# Swapping residues in a nanobody against a PqqD family protein

The target was a PqqD family protein from Sphingomonadales: MHATFVRAPDVPTAEFGDELAVMDLKSGAYIAFNRTAADIWKLLESPRSLEQLCETLERQYRIDPERCREDVEGLLRELEQMGVIHRRDG

The starting nanobody, numbered sequentially along its chain, was: EVQLVESGGGLVQPGGSLRLSCAASGRTFGKYAMGWFRQAPGKGRELVASISRSGFVSYYPDSVEGRFTISRDNAKRMVYLQMNSLRAEDTAVYYCAAFEGFDEDSEPKYWGQGTQVTVSS

The two are predicted to dock like this:
């Protein structure tokens, strides 16, 4: 019964300089993603759990698993609060 | 706890660029998301950029119109603000801040002393 996350429908994106930008639907502000966060965003085209995201990133990048989990968790919380991803509980 | 010291402010012409730096000290720098705020004379402080703990994601209010870029180097305990296409209305004291979130509703936990940016011909 692990929660999964997926992109909200119809979230506008744009390339902004060298970064991927996502509009924050609530505030009208931009969220700019670095390469790693852009990869997470791409993975969320389909529902993914926190564990699945972390496993993928740990295989692709040389980062500390504990730091990776904490940072991804924080990222997902922020994106959910902004309304650009949805949490699913089953 | 984190102590923050800004540098890099100064006088710059309209249309110019400036890069601000924020040196952090303390045991838990990587624990905090970071941001830059500015305060123009007679106004409140406003967020101009924030960046997540890892640097994965940066957040910009629409007021900066894509002209500013925040970055961080956790190994060096530094935060930077690259400001391009500067305008007179960007004149303000710029503050580095540390907080646990990076959206507009997060309250900063620590503040730097500020560095003056003046955009004038």
């Amino acid at each position: 019964m692990h929660a999964t996350f997926v992109r909200a429908p119809d979230v506008p994106t744009a390339e902004f300089g060298d970064e991927l930008a996502v509009m924050d639907l609530k505030s009208g502000a931009y969220i700019a993603f670095n390469r790693t966060a852009a990869d997470i965003w791409k993975l969320l085209e389909s529902p993914r759990s926190l564990e699945q995201l972390c496993e993928t990133l740990e295989r692709q990048y040389r980062i500390d698993p504990e730091r990776c989990r904490e940072d991804v968790e924080g990222l997902l919380r922020e994106l959910e609060q902004m309304g650009v991803i949805h949490r699913r509980d089953g | 706890e984190v102590q923050l010291v800004e540098s890099g402010g100064g006088l710059v012409q309209p249309g110019g660029s400036l890069r601000l730096s924020c040196a952090a000290s303390g045991r838990t720098f990587g624990k905090y998301a970071m941001g830059w705020f500015r305060q123009a004379p007679g106004k409140g402080r406003e967020l101009v950029a924030s960046i997540s703990r890892s640097g994965f994601v940066s957040y910009y209010p629409d007021s900066v119109e894509g002209r500013f870029t925040i970055s961080r180097d956790n190994a060096k305990r530094m935060v930077y603000l690259q400001m391009n296409s500067l305008r007179a209305e960007d004149t303000a004291v710029y503050y580095c801040a540390a907080f646990e979130g990076f959206d507009e509703d997060s309250e900063p936990k620590y503040w730097g002393q500020g560095t003056q940016v003046t955009v004038s011909s």

All structures and binding changes were predicted by a model, not measured in the lab.

## Design 1: F56W

Swapping F56 in the binder's CDR2 for tryptophan made the modelled interaction much stronger. Both residues formed a backbone hydrogen bond with target N34 and rested against N34, T36 and D71, but the larger ring also reached target I40, V72 and L75. Covering these hydrophobic helix residues probably outweighed a lost hydrogen bond between binder G55 and target N34. This design became the current lead.

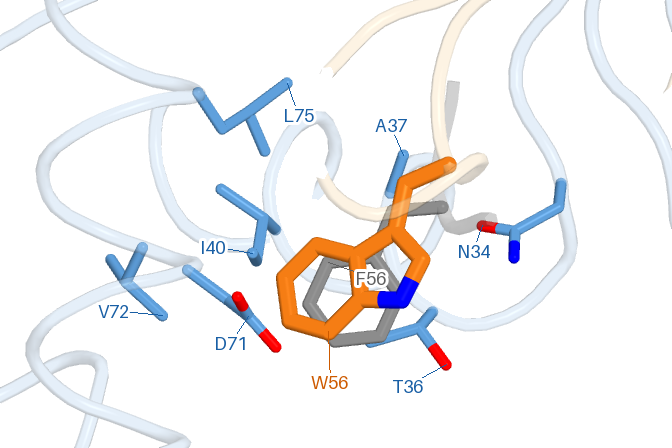
F56W beside target I40, V72 and L75, with the old side chain gray, the new one orange and target residues blue. Only one of the repeated predictions is pictured each time, with dashes for its possible hydrogen bonds; only those that persist from model to model count as bonds in the text.

## Design 2: F102Y and S106P

The CDR3 swaps F102Y and S106P brought a predicted loss and were dropped. Binder F102 had lain against target E78 and M82, whereas tyrosine only grazed target R77, perhaps because its hydroxyl fitted poorly there. Position 106 had no stable contact either way, although proline could have altered the loop's shape.

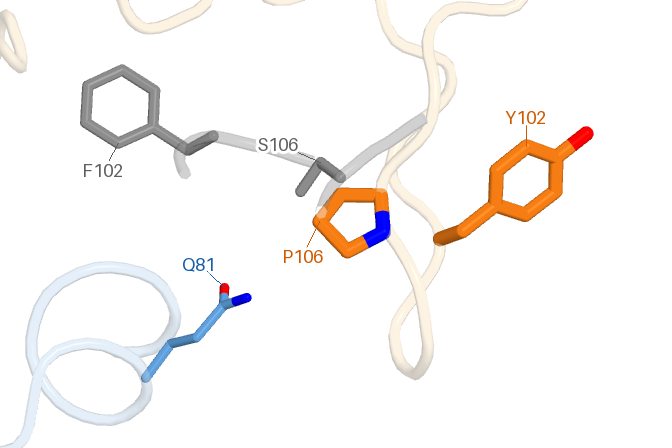
F102Y and S106P near target Q81, with the old binder overlaid on the new pose.

## Design 3: R53M and Y59R

Together, R53M and Y59R in CDR2 were expected to hurt, so the current lead stood. Binder R59 formed salt bridges with target D24 and E78 and touched I31, but gave up tyrosine's contacts with target A29 and M82. Position 53 remained peripheral. Exposed charges are already well solvated, so pairing them may not have repaid the lost packing.

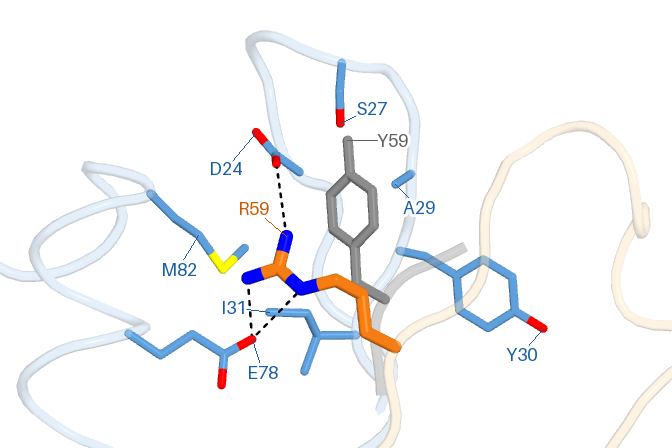
Y59R among target D24, A29, I31, E78 and M82.

## Design 4: R53S and W56G

With R53S and W56G in CDR2, the nanobody was far less likely to bind, by the model, and both swaps were discarded. It could not be placed reliably on the target, leaving no new contacts to interpret. Binder R53 had only brushed the surface, so removing the extensively packed W56 ring was the likelier cause.

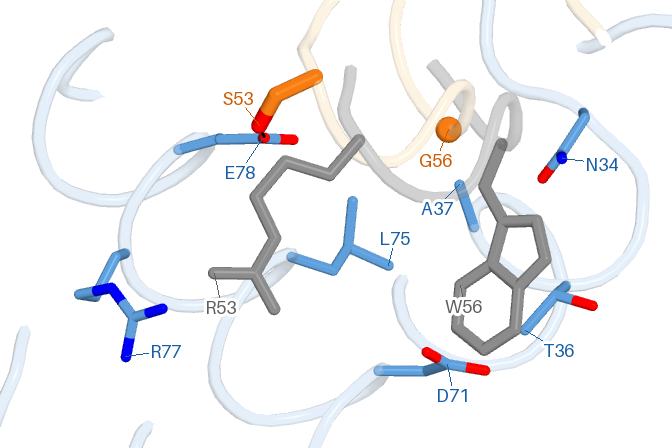
W56G and R53S with target N34, T36, D71 and L75.

## Design 5: S54N and V57L

The CDR2 pair S54N and V57L gave a predicted gain and joined the current lead. Binder N54 hydrogen-bonded to target D71, which serine had simply touched. Binder L57 kept valine's contacts with target F33 and L75 and extended to I31, E78 and L79. Either the polar bond or the longer hydrophobic reach could have helped, even as binder W56 lost contact with target I40.

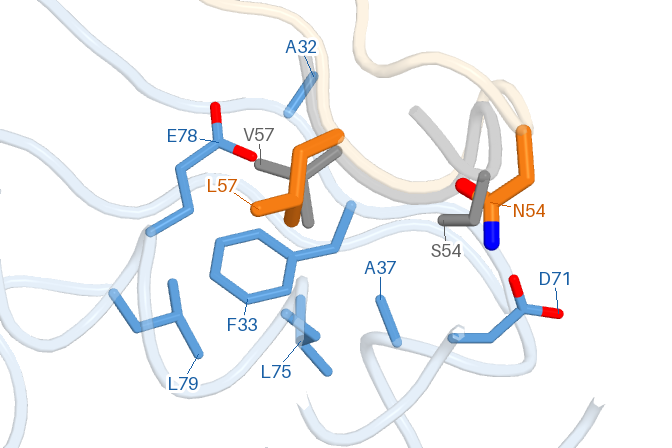
S54N and V57L with target F33, D71, L75 and L79.

## Design 6: R53N and D103E

Combining R53N in CDR2 with D103E in CDR3 left the modelled interaction about the same, and neither was kept. Binder position 53 had no consistent partner before or after. Binder D103 had merely skimmed target E78 and Q81, and glutamate made no lasting contact, so little appeared to be at stake.

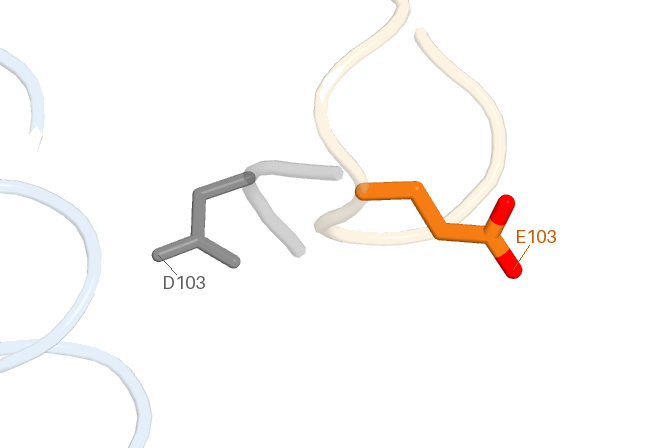
D103E with the old binder overlaid on the new pose and no target residue close enough to draw.

## Design 7: F99L and E104P

The modelled interaction got stronger with F99L and E104P in CDR3, and both were carried forward. Position 99 did not engage the target in either form. Binder E104 had only brushed target Q81, while proline settled against target M82, as did binder Y59. Proline's nonpolar ring may have suited methionine while stiffening the loop, though an indirect effect of L99 remained possible.

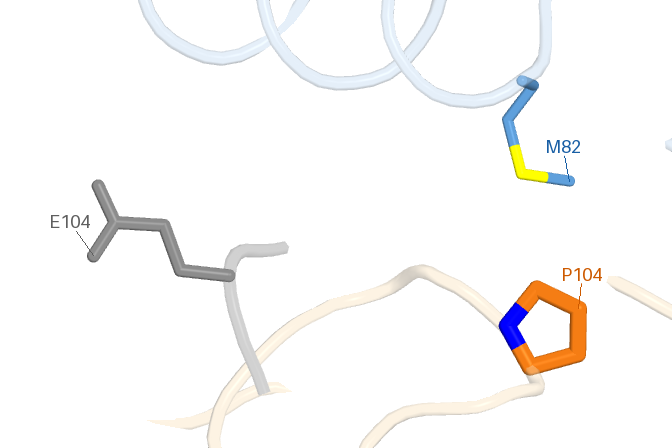
E104P beside target M82, with the old binder overlaid on the new pose.

## Design 8: Y59W and F102I

Y59W in CDR2 and F102I in CDR3 were together expected to help, and entered the current lead. Binder W59 retained tyrosine's partners, target A29 and M82. Binder I102 kept the contact with target E78, added a backbone hydrogen bond to it, and reached M82. Elsewhere, binder N54, W56 and D103 gained packing against target D71, I40 and M82, respectively, suggesting a closer overall fit.

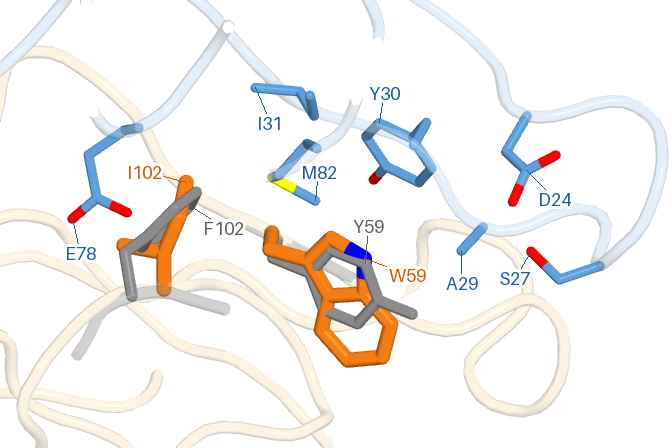
Y59W and F102I with target A29, E78 and M82.

## Design 9: N54K and D103Y

Introducing N54K in CDR2 and D103Y in CDR3 weakened the modelled interaction, so neither stayed. Binder K54 touched target D71 but lacked asparagine's hydrogen bond. Binder Y103 spread over target I31, E78, Q81 and M82 and bonded to the E78 backbone. However, binder I102 lost its own bond to target E78, and binder W59 left target M82. The tyrosine may have gained its contacts at its neighbours' expense.

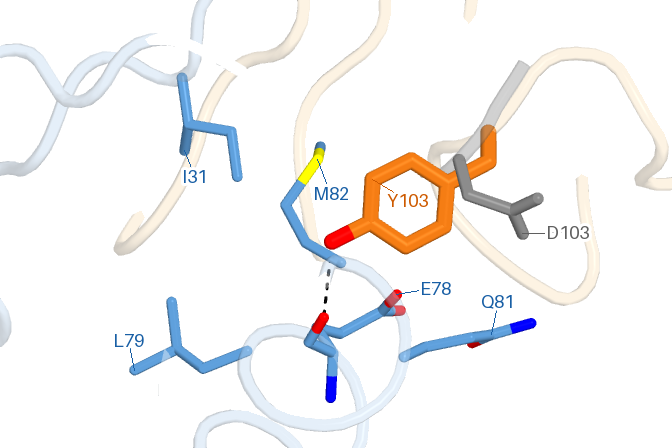
D103Y with target I31, E78, Q81 and M82.

## Design 10: W56K

The single CDR2 swap W56K caused a large predicted loss and was rejected. Lysine kept the backbone bond to target N34 and formed a salt bridge with D71, but no longer reached T36, I40 or V72. The pose shifted, adding contacts around target A29 and I31 while separating binder N54 from target D71 and binder L57 from target L79. A slender, charged chain apparently could not replace the broad hydrophobic ring.

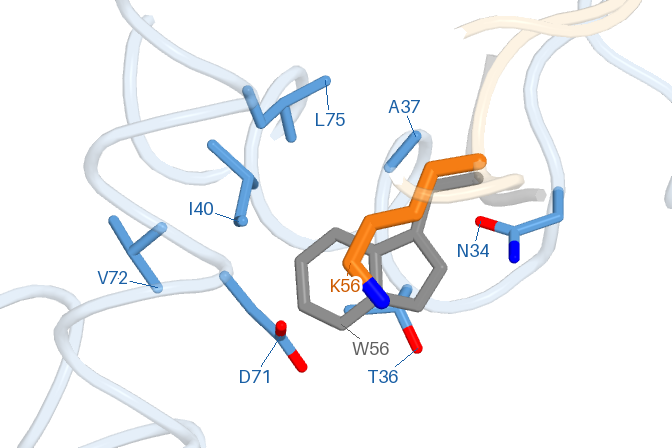
W56K among target T36, I40, D71, V72 and L75.

## Design 11: I102V and D103T

By the model, the CDR3 swaps I102V and D103T made binding less likely, leaving the current lead in place. The shorter V102 kept its backbone bond to target E78 but stopped packing against that residue. Threonine touched target M82 as aspartate had, while binder W59 lost that contact. Looser packing along this helix was a plausible cause.

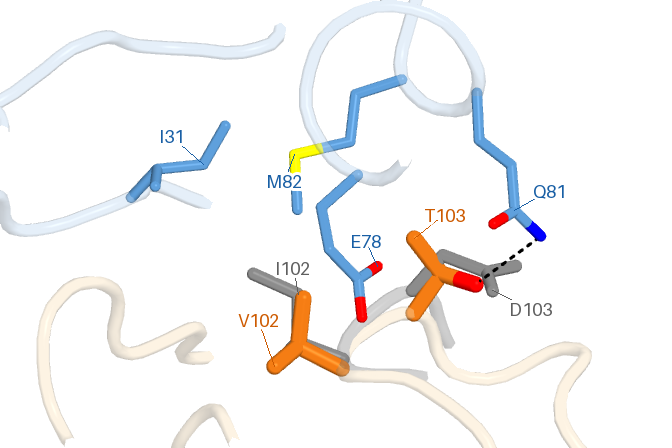
I102V and D103T beside target E78 and M82.

## Design 12: R53K

R53K in CDR2 made essentially no difference to predicted binding and was not adopted. Both positively charged side chains only grazed target E70, consistent with a position at the rim of the interface.

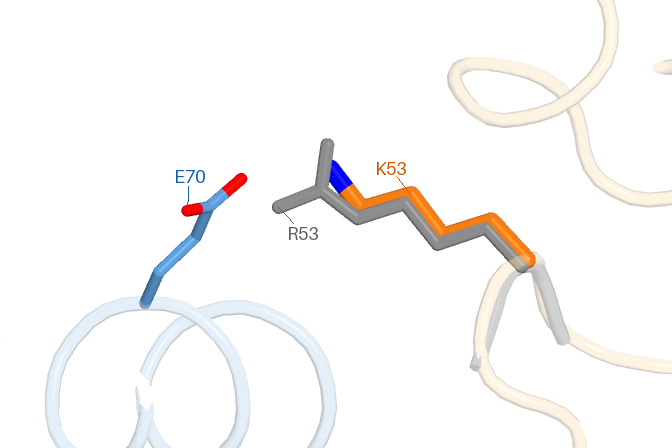
R53K near target E70.

## Design 13: G101S

Predicted binding also held level with G101S in CDR3, so the current lead kept glycine. Binder G101 had lightly touched target E78, and serine added only a glancing contact with Q81. There seemed to be room for a small side chain, but little for it to grip.

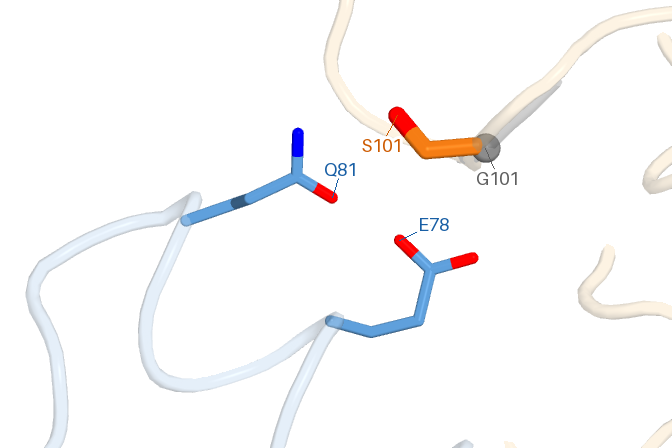
G101S near target E78 and Q81.

## Design 14: L57Y and W59F

A predicted loss followed L57Y and W59F in CDR2, and the pair was set aside. Binder Y57 missed target I31 and L79, which leucine had reached, and F59 held target A29 but not M82. Binder W56 and D103 also lost target L75 and M82, respectively. A flat ring at 57 may have fitted less well than branched leucine, or the smaller ring at 59 may have fallen short.

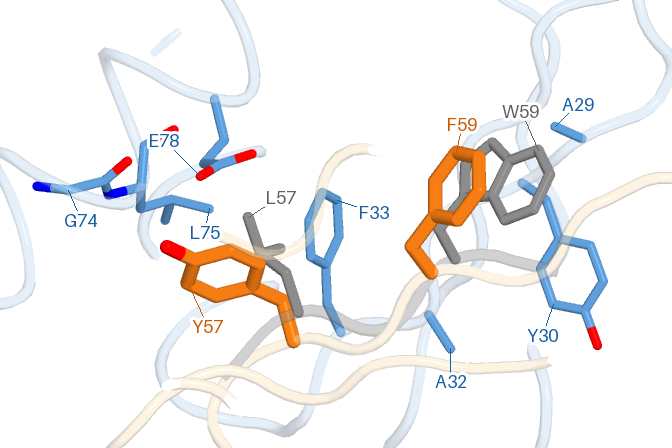
L57Y and W59F with target A29, F33, L75 and E78.

## Design 15: S58G and I102E

The modelled interaction became much weaker with S58G in CDR2 and I102E in CDR3, and neither was retained. Binder G58 preserved the backbone bond to target A32, though glycine could have loosened the strand. Binder E102 lost isoleucine's hold on target E78 and M82 and only brushed R77, possibly because E78 repelled it. Binder L57 and D103 also lost packing.

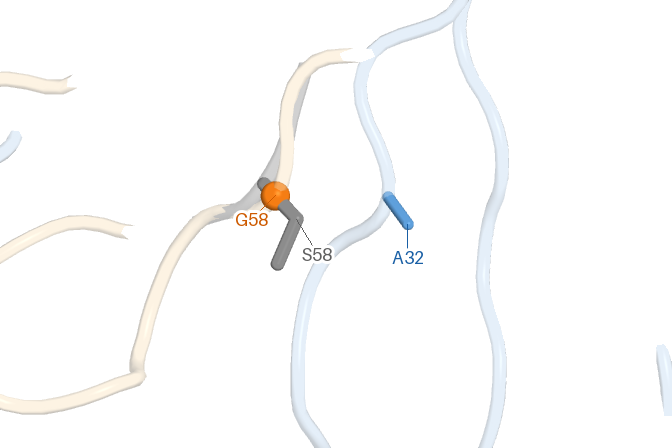
S58G beside target A32.

## Design 16: G55T and I102K

G55T in CDR2 with I102K in CDR3 was expected to hurt greatly, and the current lead remained. Position 55 skimmed target N34 in both forms. Binder K102 gave up target E78 and M82 and sat near the like charge of R77, while binder D105 approached the similarly negative target E78. Binder W59 and D103 also left target M82. Repulsion and lost packing probably outweighed the contacts gained elsewhere.

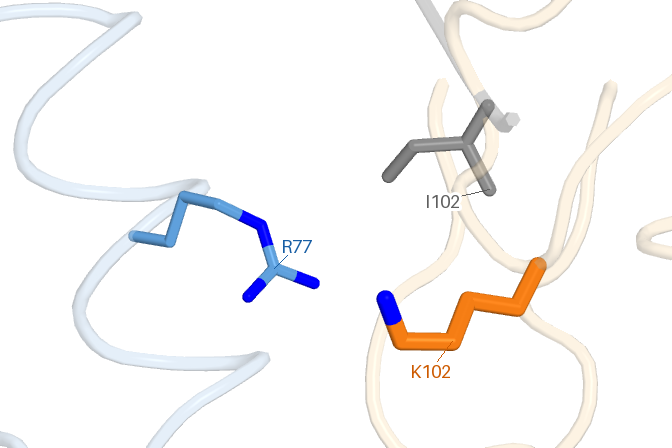
I102K near target R77, with the old binder overlaid on the new pose.

## Design 17: W56L and W59Y

The CDR2 swaps W56L and W59Y produced a predicted loss and were not carried forward. Binder L56 kept the backbone bond to target N34 but packed only against T36 and L75. Binder Y59 retained target A29 and lost M82. Both smaller side chains covered less hydrophobic surface, so either could have contributed.

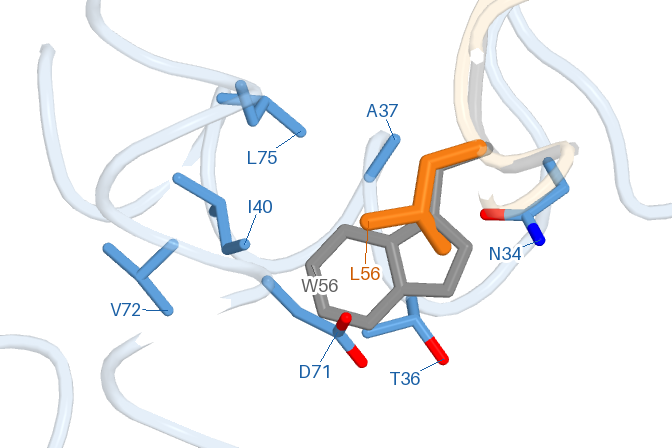
W56L among target T36, I40, V72 and L75.

## What this target wants from a binder

Design 8 was the best overall, carrying S54N, F56W, V57L, Y59W, F99L, F102I and E104P. Its interface was confidently modelled and showed a large predicted gain over the start.

Its sequence was: EVQLVESGGGLVQPGGSLRLSCAASGRTFGKYAMGWFRQAPGKGRELVASISRNGWLSWYPDSVEGRFTISRDNAKRMVYLQMNSLRAEDTAVYYCAALEGIDPDSEPKYWGQGTQVTVSS

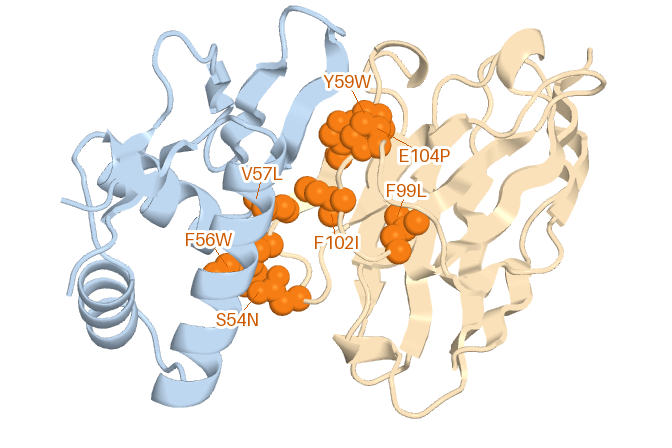
The whole final complex, with the target pale blue, the binder pale orange and side chains that differ from the start as orange spheres.

The predictions favored hydrophobic packing built around backbone hydrogen bonds from binder W56, S58 and Y60 to target N34, A32 and Y30, respectively. The clearest preference, supported by single swaps, was for tryptophan at binder position 56, reaching target I40, V72 and L75.

The other preferences came from paired swaps and were less certain. On the binder, the model favored asparagine at 54 to bond with target D71, leucine at 57 against target I31, F33, L75 and L79, and a large aromatic at 59 spanning target A29 and M82. In CDR3, it favored isoleucine at 102 against target E78 and M82, along with the L99 and P104 pair. Binder positions 53 and 101 tolerated modest changes without benefit.

The predictions argued against designs with smaller or charged side chains at binder positions 56, 59 and 102, and against new salt bridges or bulky rings that came at the cost of existing packing and hydrogen bonds.